On the beta-lactamase-related domain-containing protein from Bacillales, the surface covered by this antibody Fv brings together two helical stretches, a short run of strand and the adjoining loops. Valine, leucine and phenylalanine side chains lie there alongside glutamine, serine and lysine. All structures and binding effects described here are inferred by computation, and none is measured.

Target sequence: MATCSTWMYKGISPSVFRALQQVGRRQGFAIPNTASGKFTISVVSMNVGFQYAWDTNAQTLLLQCDNKPMLLGCGTIKSFADKIIAESGGKPG

Starting design: VH: QVQLVQSGAEVKKPGASVKVSCKASGYLPLLDAYNWMRQAPGQGLEWMGWIIRFFGLPKYADKFQGRVTFTLDTSISTAYMELSRLRSDDTAVYYCARFPDEPFPEDYWGQGTLVTVSS VL: DVVMTQSPLSLPVTLGQPASISCRSSQSLLNSNGNTYLHWYLQKPGQSPQLLIYKASNRYSGVPDRFSGSGSGTDFTLKISRVEAEDVGVYYCMQNVTDPPTFGQGTKLEIK

Here is the predicted structure of the unmutated complex.
């Protein structure tokens, strides 16, 4: 299974994390209401899997794509993640 | 309520190209896929390929590989299908569509664009 | 490619009577995620196809409850409990479990 590097995002306050969950639902995926976990984004016949860890004190979110199709590059997936984080009020690292 | 509105009918000569537009109104998820279909007069539906919106990743049906190109202009929420080296058997109604899929069951079809290829 | 075979291809029906359309696929339409990617469309004269049933048995929003879908694996059925005048058109089954998505040949429903 293909994986990507871990990405760090900053400014992830509780309100930003909640906004991230809302933006995710609008995109068709559910981020668990927990400080760490996994979620999957599905599009056509492709699945993109993620793990995350949110440090509420530091307000940082670590995100890793741990499952992806070979045709999707990590840079493309990162661009999507950066967009979603920015829409939620966070800062890409 | 998403609507897909396509460009108007076209009449083309053999050997020319046609570019059909599909403008989305309403909210679309970033990863939605646009399928392109066609239907020749009196015939069934034929899939031409799809393009994933944010990724810009196209997939073309084998029959059309080398003759069709899908592009996007995200600033105006519009997808394009360009078919080159037209032949008379390319006469059809061309549709953009979203099928029931993951993660959403929503199904949208444009109104169709008649492309007539004749001398 | 997955071949979708519909039966019958022509279906004359008396108003108010039931109708049934069969669709058979050349391979299972069950995905590893547990969903069956078989959909039913109606194309009314001069219109784009419109979705009736998705994932074998789920009625799409706004579709009357006289339409129902059933089946699994490779054998599927669309039923109309009471045919109405607005039901005239060509019915297609479609699979998108694997690329390319493929459609049946169509079943033309007419009022006799």
């Amino acid at each position: 299974m293909a994986t990507c590097s871990t990405w760090m995002y900053k400014g992830i306050s509780p309100s930003v994390f909640r906004a991230l969950q809302q933006v995710g639902r609008r995109q068709g995926f559910a981020i668990p209401n927990t400080a760490s976990g996994k979620f999957t984004i599905s599009v056509v016949s492709m699945n993109v899997g993620f793990q995350y860890a949110w440090d509420t004190n530091a307000q940082t979110l670590l995100l890793q794509c741990d499952n992806k199709p070979m045709l999707l590059g990590c840079g493309t997936i990162k661009s999507f993640a950066d967009k979603i984080i920015a829409e939620s009020g966070g800062k890409p690292g | 309520q998403v609507q897909l509105v396509q460009s108007g009918a076209e009449v083309k000569k053999p050997g020319a190209s046609v570019k059909v537009s599909c403008k989305a109104s309403g909210y679309l998820p970033l990863l939605d896929a646009y399928n392109w279909m066609r239907q020749a007069p009196g015939q069934g539906l034929e899939w031409m390929g799809w393009i994933i919106r944010f990724f810009g990743l196209p997939k073309y049906a084998d029959k059309f590989q080398g003759r069709v190109t899908f592009t996007l202009d995200t600033s105006i929420s519009t997808a394009y299908m360009e078919l080159s080296r037209l032949r008379s058997d390319d006469t059809a109604v061309y549709y953009c569509a979203r099928f029931p899929d993951e993660p959403f069951p929503e199904d949208y079809w444009g109104q169709g664009t008649l492309v007539t290829v004749s001398s | 490619d997955v071949v979708m075979t519909q039966s019958p291809l022509s279906l004359p029906v008396t108003l108010g009577q039931p109708a049934s359309i069969s669709c058979r696929s050349s391979q299972s339409l069950l995905n590893s995620n547990g969903n069956t990617y078989l959909h039913w469309y109606l194309q009314k004269p001069g219109q784009s196809p419109q979705l009736l049933i998705y994932k074998a048995s789920n009625r799409y929003s706004g579709v009357p409850d006289r339409f129902s879908g059933s089946g699994s694996g490779t054998d599927f059925t669309l039923k109309i409990s009471r045919v109405e005048a607005e039901d005239v058109g060509v019915y297609y089954c479609m699979q998108n479990v694997t690329d390319p998505p493929t459609f049946g040949q169509g079943t033309k429903l007419e009022i006799k």

Numbering runs sequentially along each chain. Antibody residues are marked heavy or light, and unmarked residues belong to the target. Each variant is made from the incumbent, the best design so far, which is initially the starting design.

Introduce heavy I52Y with heavy F54D and what you get is a large decline in predicted binding. In the incumbent's CDR-H2, heavy Ile52 rests on Val43, and heavy Phe54 lies against the helical Ser79, Phe80 and Lys83. The variant cannot be placed reliably. Crowding at the valine and exchanging a ring for a charge are both plausible causes.

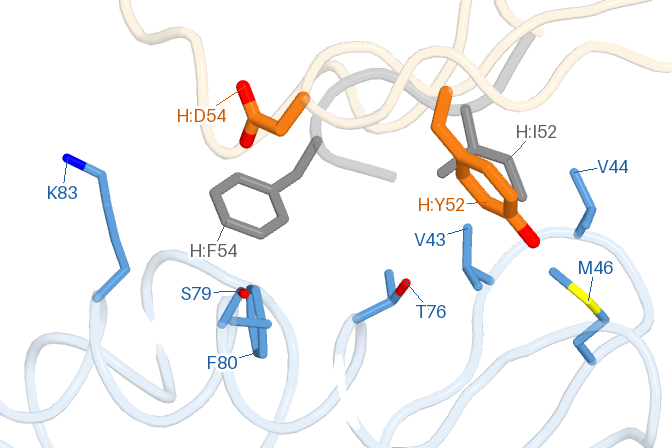
Heavy I52Y and F54D are overlaid on the earlier pose near Val43 and Phe80, with old side chains gray, new ones orange and target residues blue. Only one of the repeated predictions is pictured each time, with dashes for its possible hydrogen bonds; the text counts only contacts that most of the models share.

The expectation is that heavy L31Y weakens binding. Heavy Leu31, in CDR-H1, sits against Val43 and Phe80. No dependable pose emerges for tyrosine, whose larger, rigid ring may fit poorly between them.

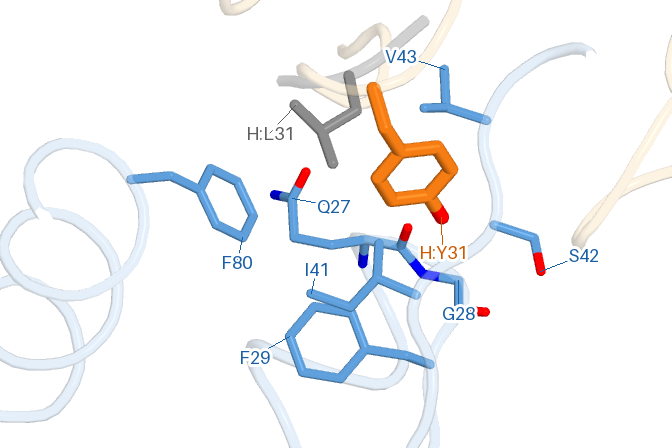
Heavy L31Y is overlaid on the earlier pose beside Val43 and Phe80.

With the incumbent as the baseline, heavy L31R sharply lowers predicted affinity. Its contacts are uncertain, but arginine would bring length and charge to the nonpolar Val43 and Phe80. Leucine stays, apparently a better match than either larger, more polar replacement.

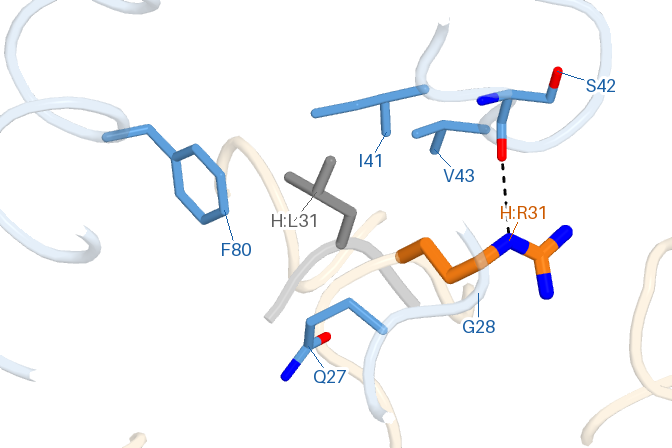
Heavy L31R is shown with Ile41, Val43 and Phe80.

Introduce heavy P29H and the result is a large improvement in modelled binding. Proline and histidine alike only graze Arg26 and Gln27. The new contacts arise elsewhere: heavy Trp50 and heavy Leu57 reach Leu71, and heavy Phe55 reaches Phe80. This CDR-H1 replacement may therefore work by adjusting how the antibody sits. The variant becomes the incumbent.

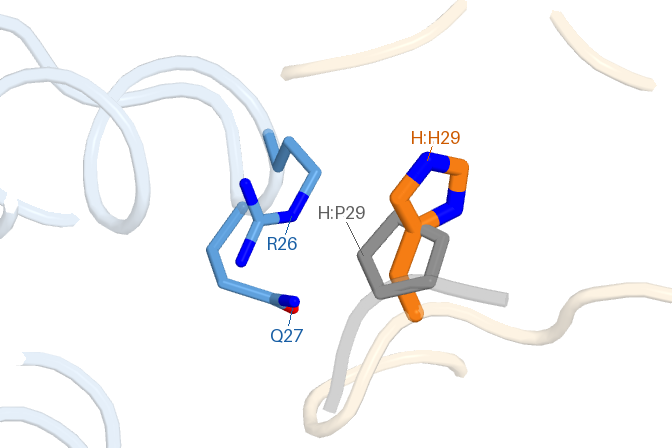
Heavy P29H is shown beside Arg26 and Gln27.

The prediction is that heavy H29S greatly weakens binding. Serine forms a hydrogen bond to Gln27, which histidine hardly meets, while heavy Leu31 gains Ile41 and heavy Phe55 gains Val43. Heavy Trp50, however, loses Leu71. Histidine is kept, and since serine also frees the backbone from proline's constraint, that freedom alone seems insufficient to explain histidine's advantage.

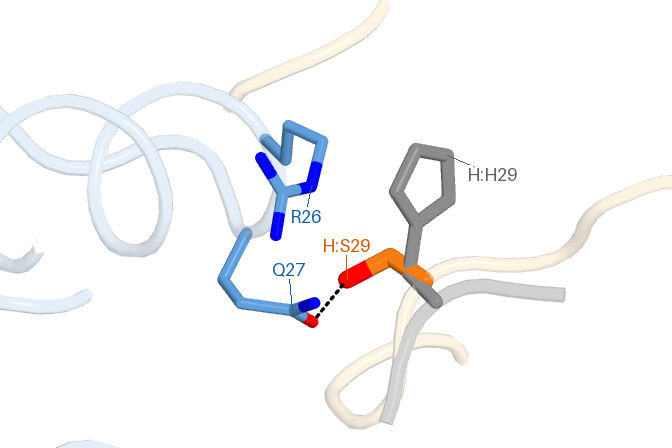
Heavy H29S is shown beside Arg26 and Gln27.

Relative to the incumbent, heavy F55R lowers computed affinity steeply. Heavy Phe55 spans Leu72, Thr76 and Phe80, whereas the arginine variant has no trustworthy placement. This largely nonpolar patch probably offers little compensation for stripping water from a charged group.

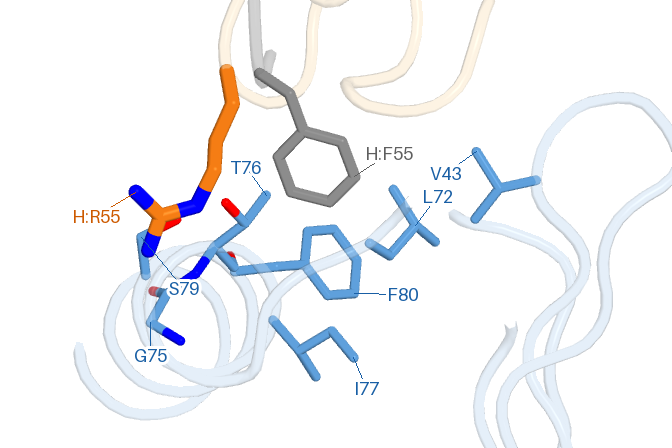
Heavy F55R is overlaid on the earlier pose near Leu72, Thr76 and Phe80.

Make the replacement heavy P103A and predicted binding improves. Alanine lies against Gly28 just as proline does, so the contacts do not explain the gain, although CDR-H3 may settle more easily without the proline ring. Alanine joins heavy His29 in the incumbent.

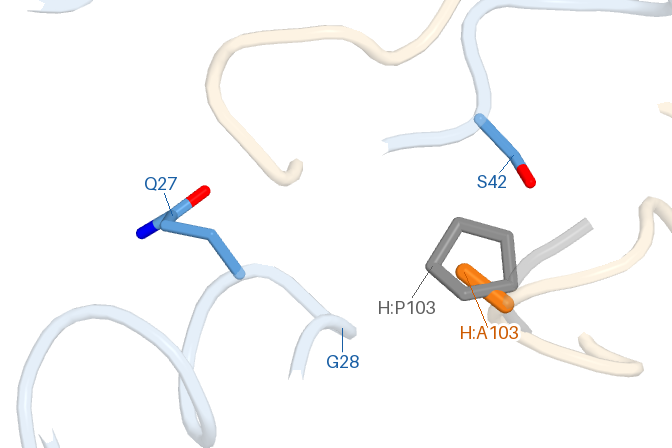
Heavy P103A is shown with Gln27, Gly28 and Ser42.

Heavy F104Y with light V97Y is expected to weaken binding greatly. Heavy Tyr104 keeps phenylalanine's contacts with Gln27 and Gly28 and adds hydrogen bonds to the backbone of Arg25, Arg26 and Gly28. Light residue 97 only brushes Ser45 in either form. The contacts leave the loss unexplained, and neither replacement can be blamed separately.

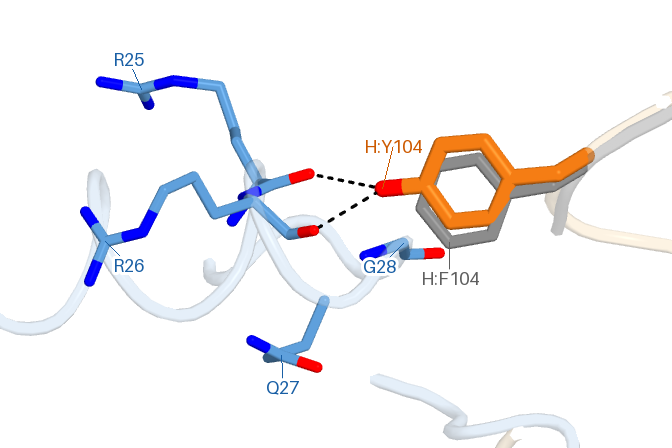
Heavy F104Y is shown with Arg25 through Gly28.

Against the incumbent, heavy I52L with heavy F104H lowers predicted affinity. Leucine retains Val43 but loses the contact that isoleucine now makes with Val44. Histidine keeps Gln27 and hydrogen-bonds to the Arg26 backbone, but gives up Gly28. Although heavy Leu31 gains Ile41 and heavy Phe55 gains Val43, thinner packing at either replaced position may matter more.

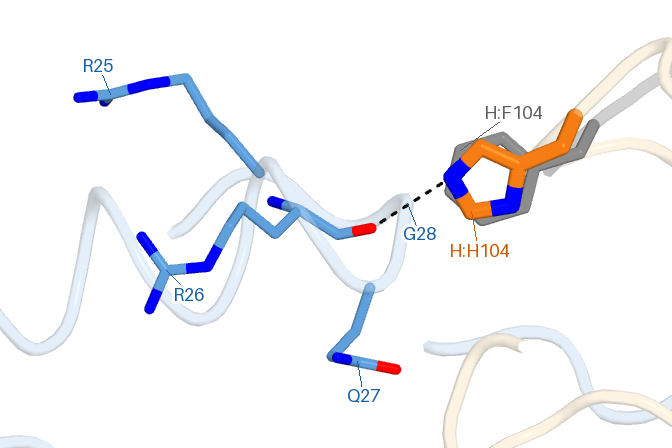
Heavy F104H is shown with Arg26, Gln27 and Gly28.

Introduce heavy F55H and a large decline in modelled binding follows. The variant yields no reliable pose to compare with phenylalanine's hold on Leu72, Thr76 and Phe80. Taken with arginine, the smaller, polar imidazole suggests that this patch needs a broad hydrophobic face.

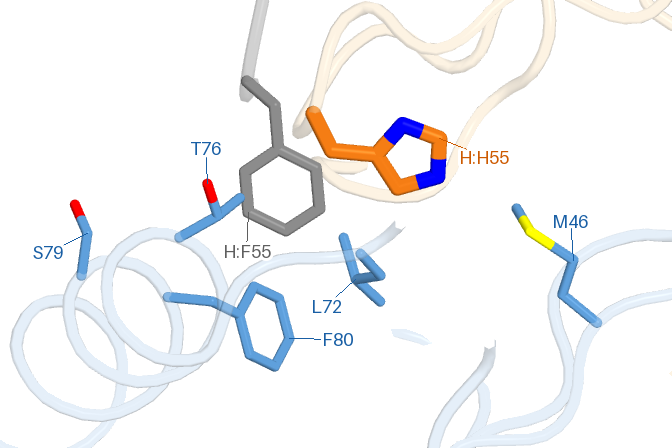
Heavy F55H is shown with Leu72, Thr76 and Phe80.

The forecast is that heavy W50M weakens binding substantially. Heavy Trp50 bridges Val44, Met46 and Leu71, of which methionine keeps only Val44. Elsewhere, heavy Leu31 meets Val43, heavy Leu57 meets Met46, and light Asp99 hydrogen-bonds to Ser45. These additions apparently cannot substitute for the wide, rigid indole.

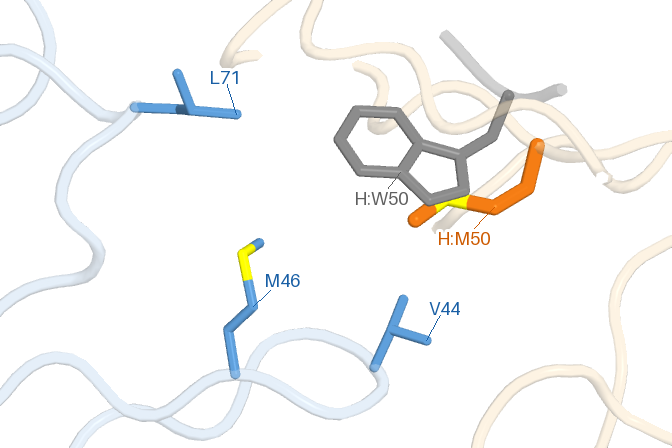
Heavy W50M is shown with Val44, Met46 and Leu71.

With the incumbent as the baseline, heavy H29F with heavy F104H sharply lowers computed affinity. Heavy Phe29 leans on Arg26, which histidine only skims, while heavy His104 holds Gln27 without Gly28. The peripheral gains seen with heavy W50M recur, but heavy Trp50 loses Leu71. That loss echoes heavy H29S and may contribute, though the paired replacements prevent a firm assignment.

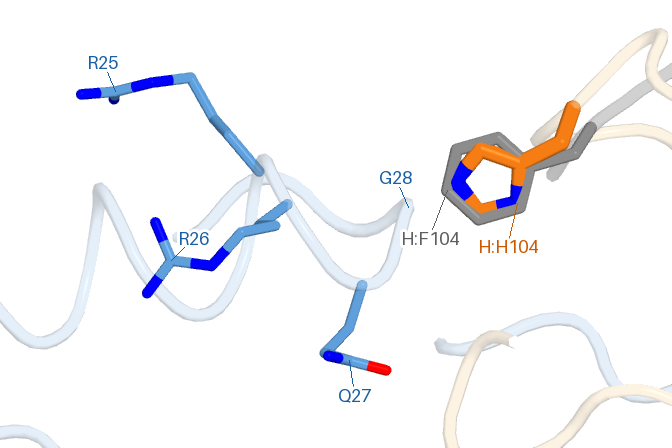
Heavy F104H is shown with Arg25 through Gly28.

Introduce light D99T and what you get is no appreciable shift in predicted binding. In CDR-L3, aspartate makes glancing contact with Val44 and Ser45, and threonine with Val44 alone, while light Asn96 gains a backbone hydrogen bond to Ser45. The charge seems dispensable at this edge, and the incumbent stands.

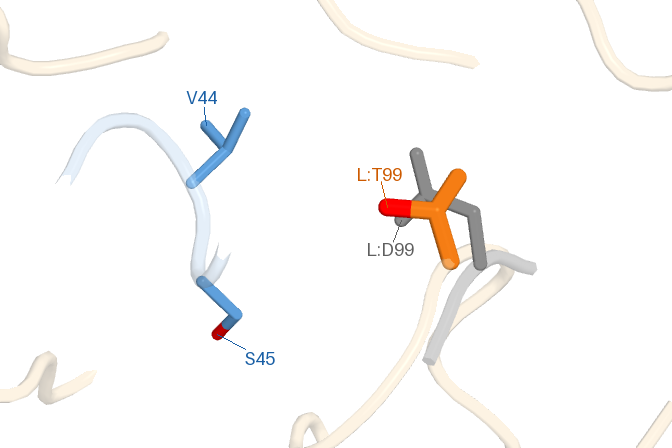
Light D99T is shown beside Val44 and Ser45.

Heavy A33F with heavy D101Y is predicted to weaken binding severely. Both original residues scarcely reach Val44. Both new rings press against it, and heavy Phe33 and heavy Leu31 also engage Val43. Meanwhile heavy Trp50 loses Met46 and Leu71, and heavy Ile52 loses Val44. The added bulk appears to displace existing packing.

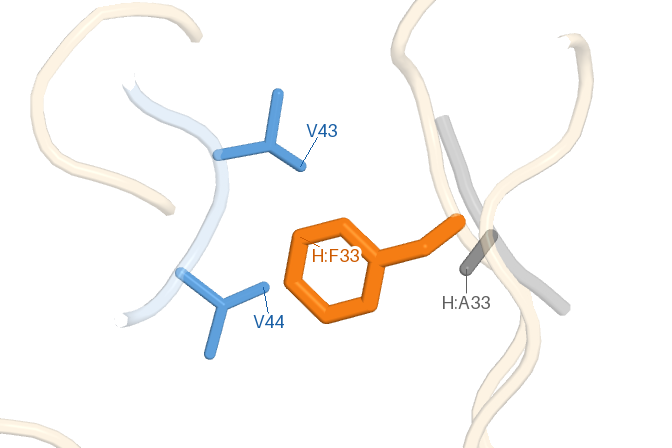
Heavy A33F is shown beside Val43 and Val44.

Compared with the incumbent, heavy G56R with light P101F raises predicted affinity. Light Phe101 reaches Val44, where proline has no lasting contact with the target. Heavy residue 56 makes no persistent contact as either glycine or arginine. The new hydrophobic contact is a plausible explanation, but neither replacement is tested alone. Both pass into the incumbent.

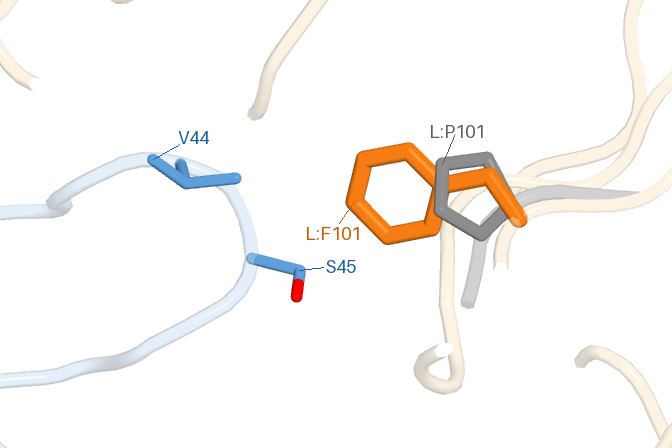
Light P101F is shown beside Val44 and Ser45.

Make the replacement heavy W50L and modelled binding falls steeply. Like methionine, leucine keeps Val44 but loses Met46 and Leu71, and a new contact between heavy Phe55 and Val43 does not rescue it. Hydrophobicity without tryptophan's reach seems inadequate here.

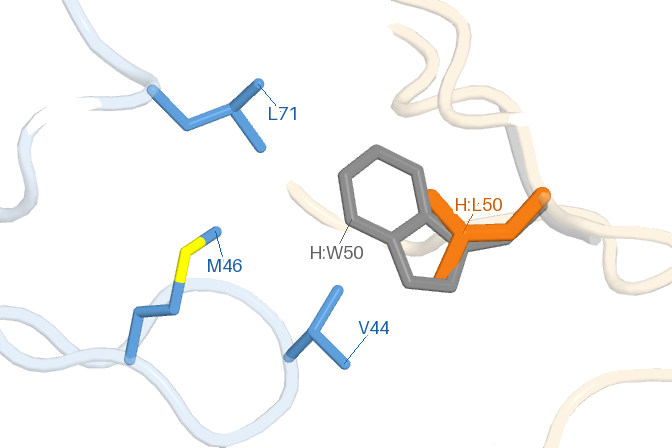
Heavy W50L is shown with Val44, Met46 and Leu71.

The expectation is that heavy F104Y with light N31Q weakens binding. Tyrosine again preserves the contacts with Gln27 and Gly28 and hydrogen-bonds to the backbone of Arg25, Arg26 and Gly28. Light Gln31 loses asparagine's faint touch on Ser45 and Asn47. Both variants carrying heavy Tyr104 fare worse, so its hydrogen bonds may not repay the cost of shedding water, but each includes another replacement.

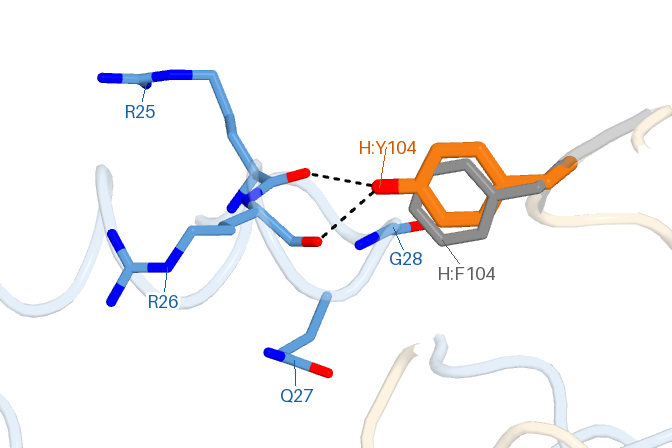
Heavy F104Y is shown with Arg25 through Gly28.

The best design overall carries heavy P29H, heavy G56R, heavy P103A and light P101F. It is predicted to bind far better than the start, and its interface is modelled with confidence.

Final design: VH: QVQLVQSGAEVKKPGASVKVSCKASGYLHLLDAYNWMRQAPGQGLEWMGWIIRFFRLPKYADKFQGRVTFTLDTSISTAYMELSRLRSDDTAVYYCARFPDEAFPEDYWGQGTLVTVSS VL: DVVMTQSPLSLPVTLGQPASISCRSSQSLLNSNGNTYLHWYLQKPGQSPQLLIYKASNRYSGVPDRFSGSGSGTDFTLKISRVEAEDVGVYYCMQNVTDPFTFGQGTKLEIK

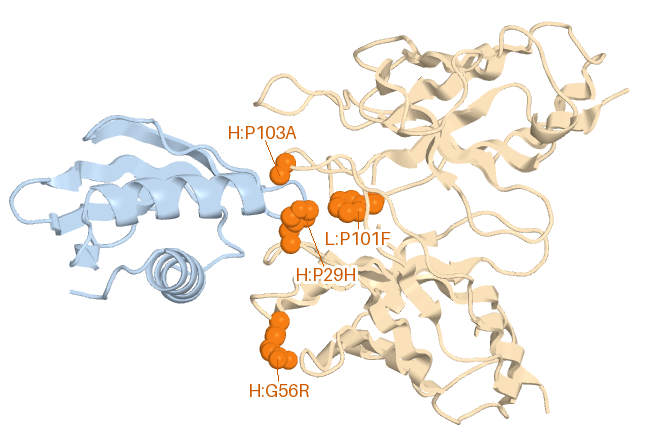
The final complex is shown with the target pale blue, the antibody pale orange and side chains that differ from the start as orange spheres.

The predictions favor a closely fitted hydrophobic core: the broad indole of heavy Trp50 across Val44, Met46 and Leu71, the nonpolar ring of heavy Phe55 over Leu72, Thr76 and Phe80, and the aliphatic heavy Leu31 against Phe80. Paired replacements give less direct support to branched heavy Ile52 on Val43 and Val44, and to the plain rings of heavy Phe54 by Phe80, heavy Phe104 on Gln27 and Gly28, and light Phe101 on Val44. At the rim, heavy Tyr27 and the backbone contact of heavy Leu30 supply hydrogen bonds to Gln27, though neither position is varied. Histidine is preferred at heavy 29 and alanine at heavy 103, perhaps for the way they seat their loops.

The same predictions argue against charged or polar replacements in the core, smaller side chains at heavy 50, and bulk that dislodges its tryptophan. On this surface, an added hydrogen bond is a poor guide to predicted affinity, and preserving the nonpolar fit appears to matter more.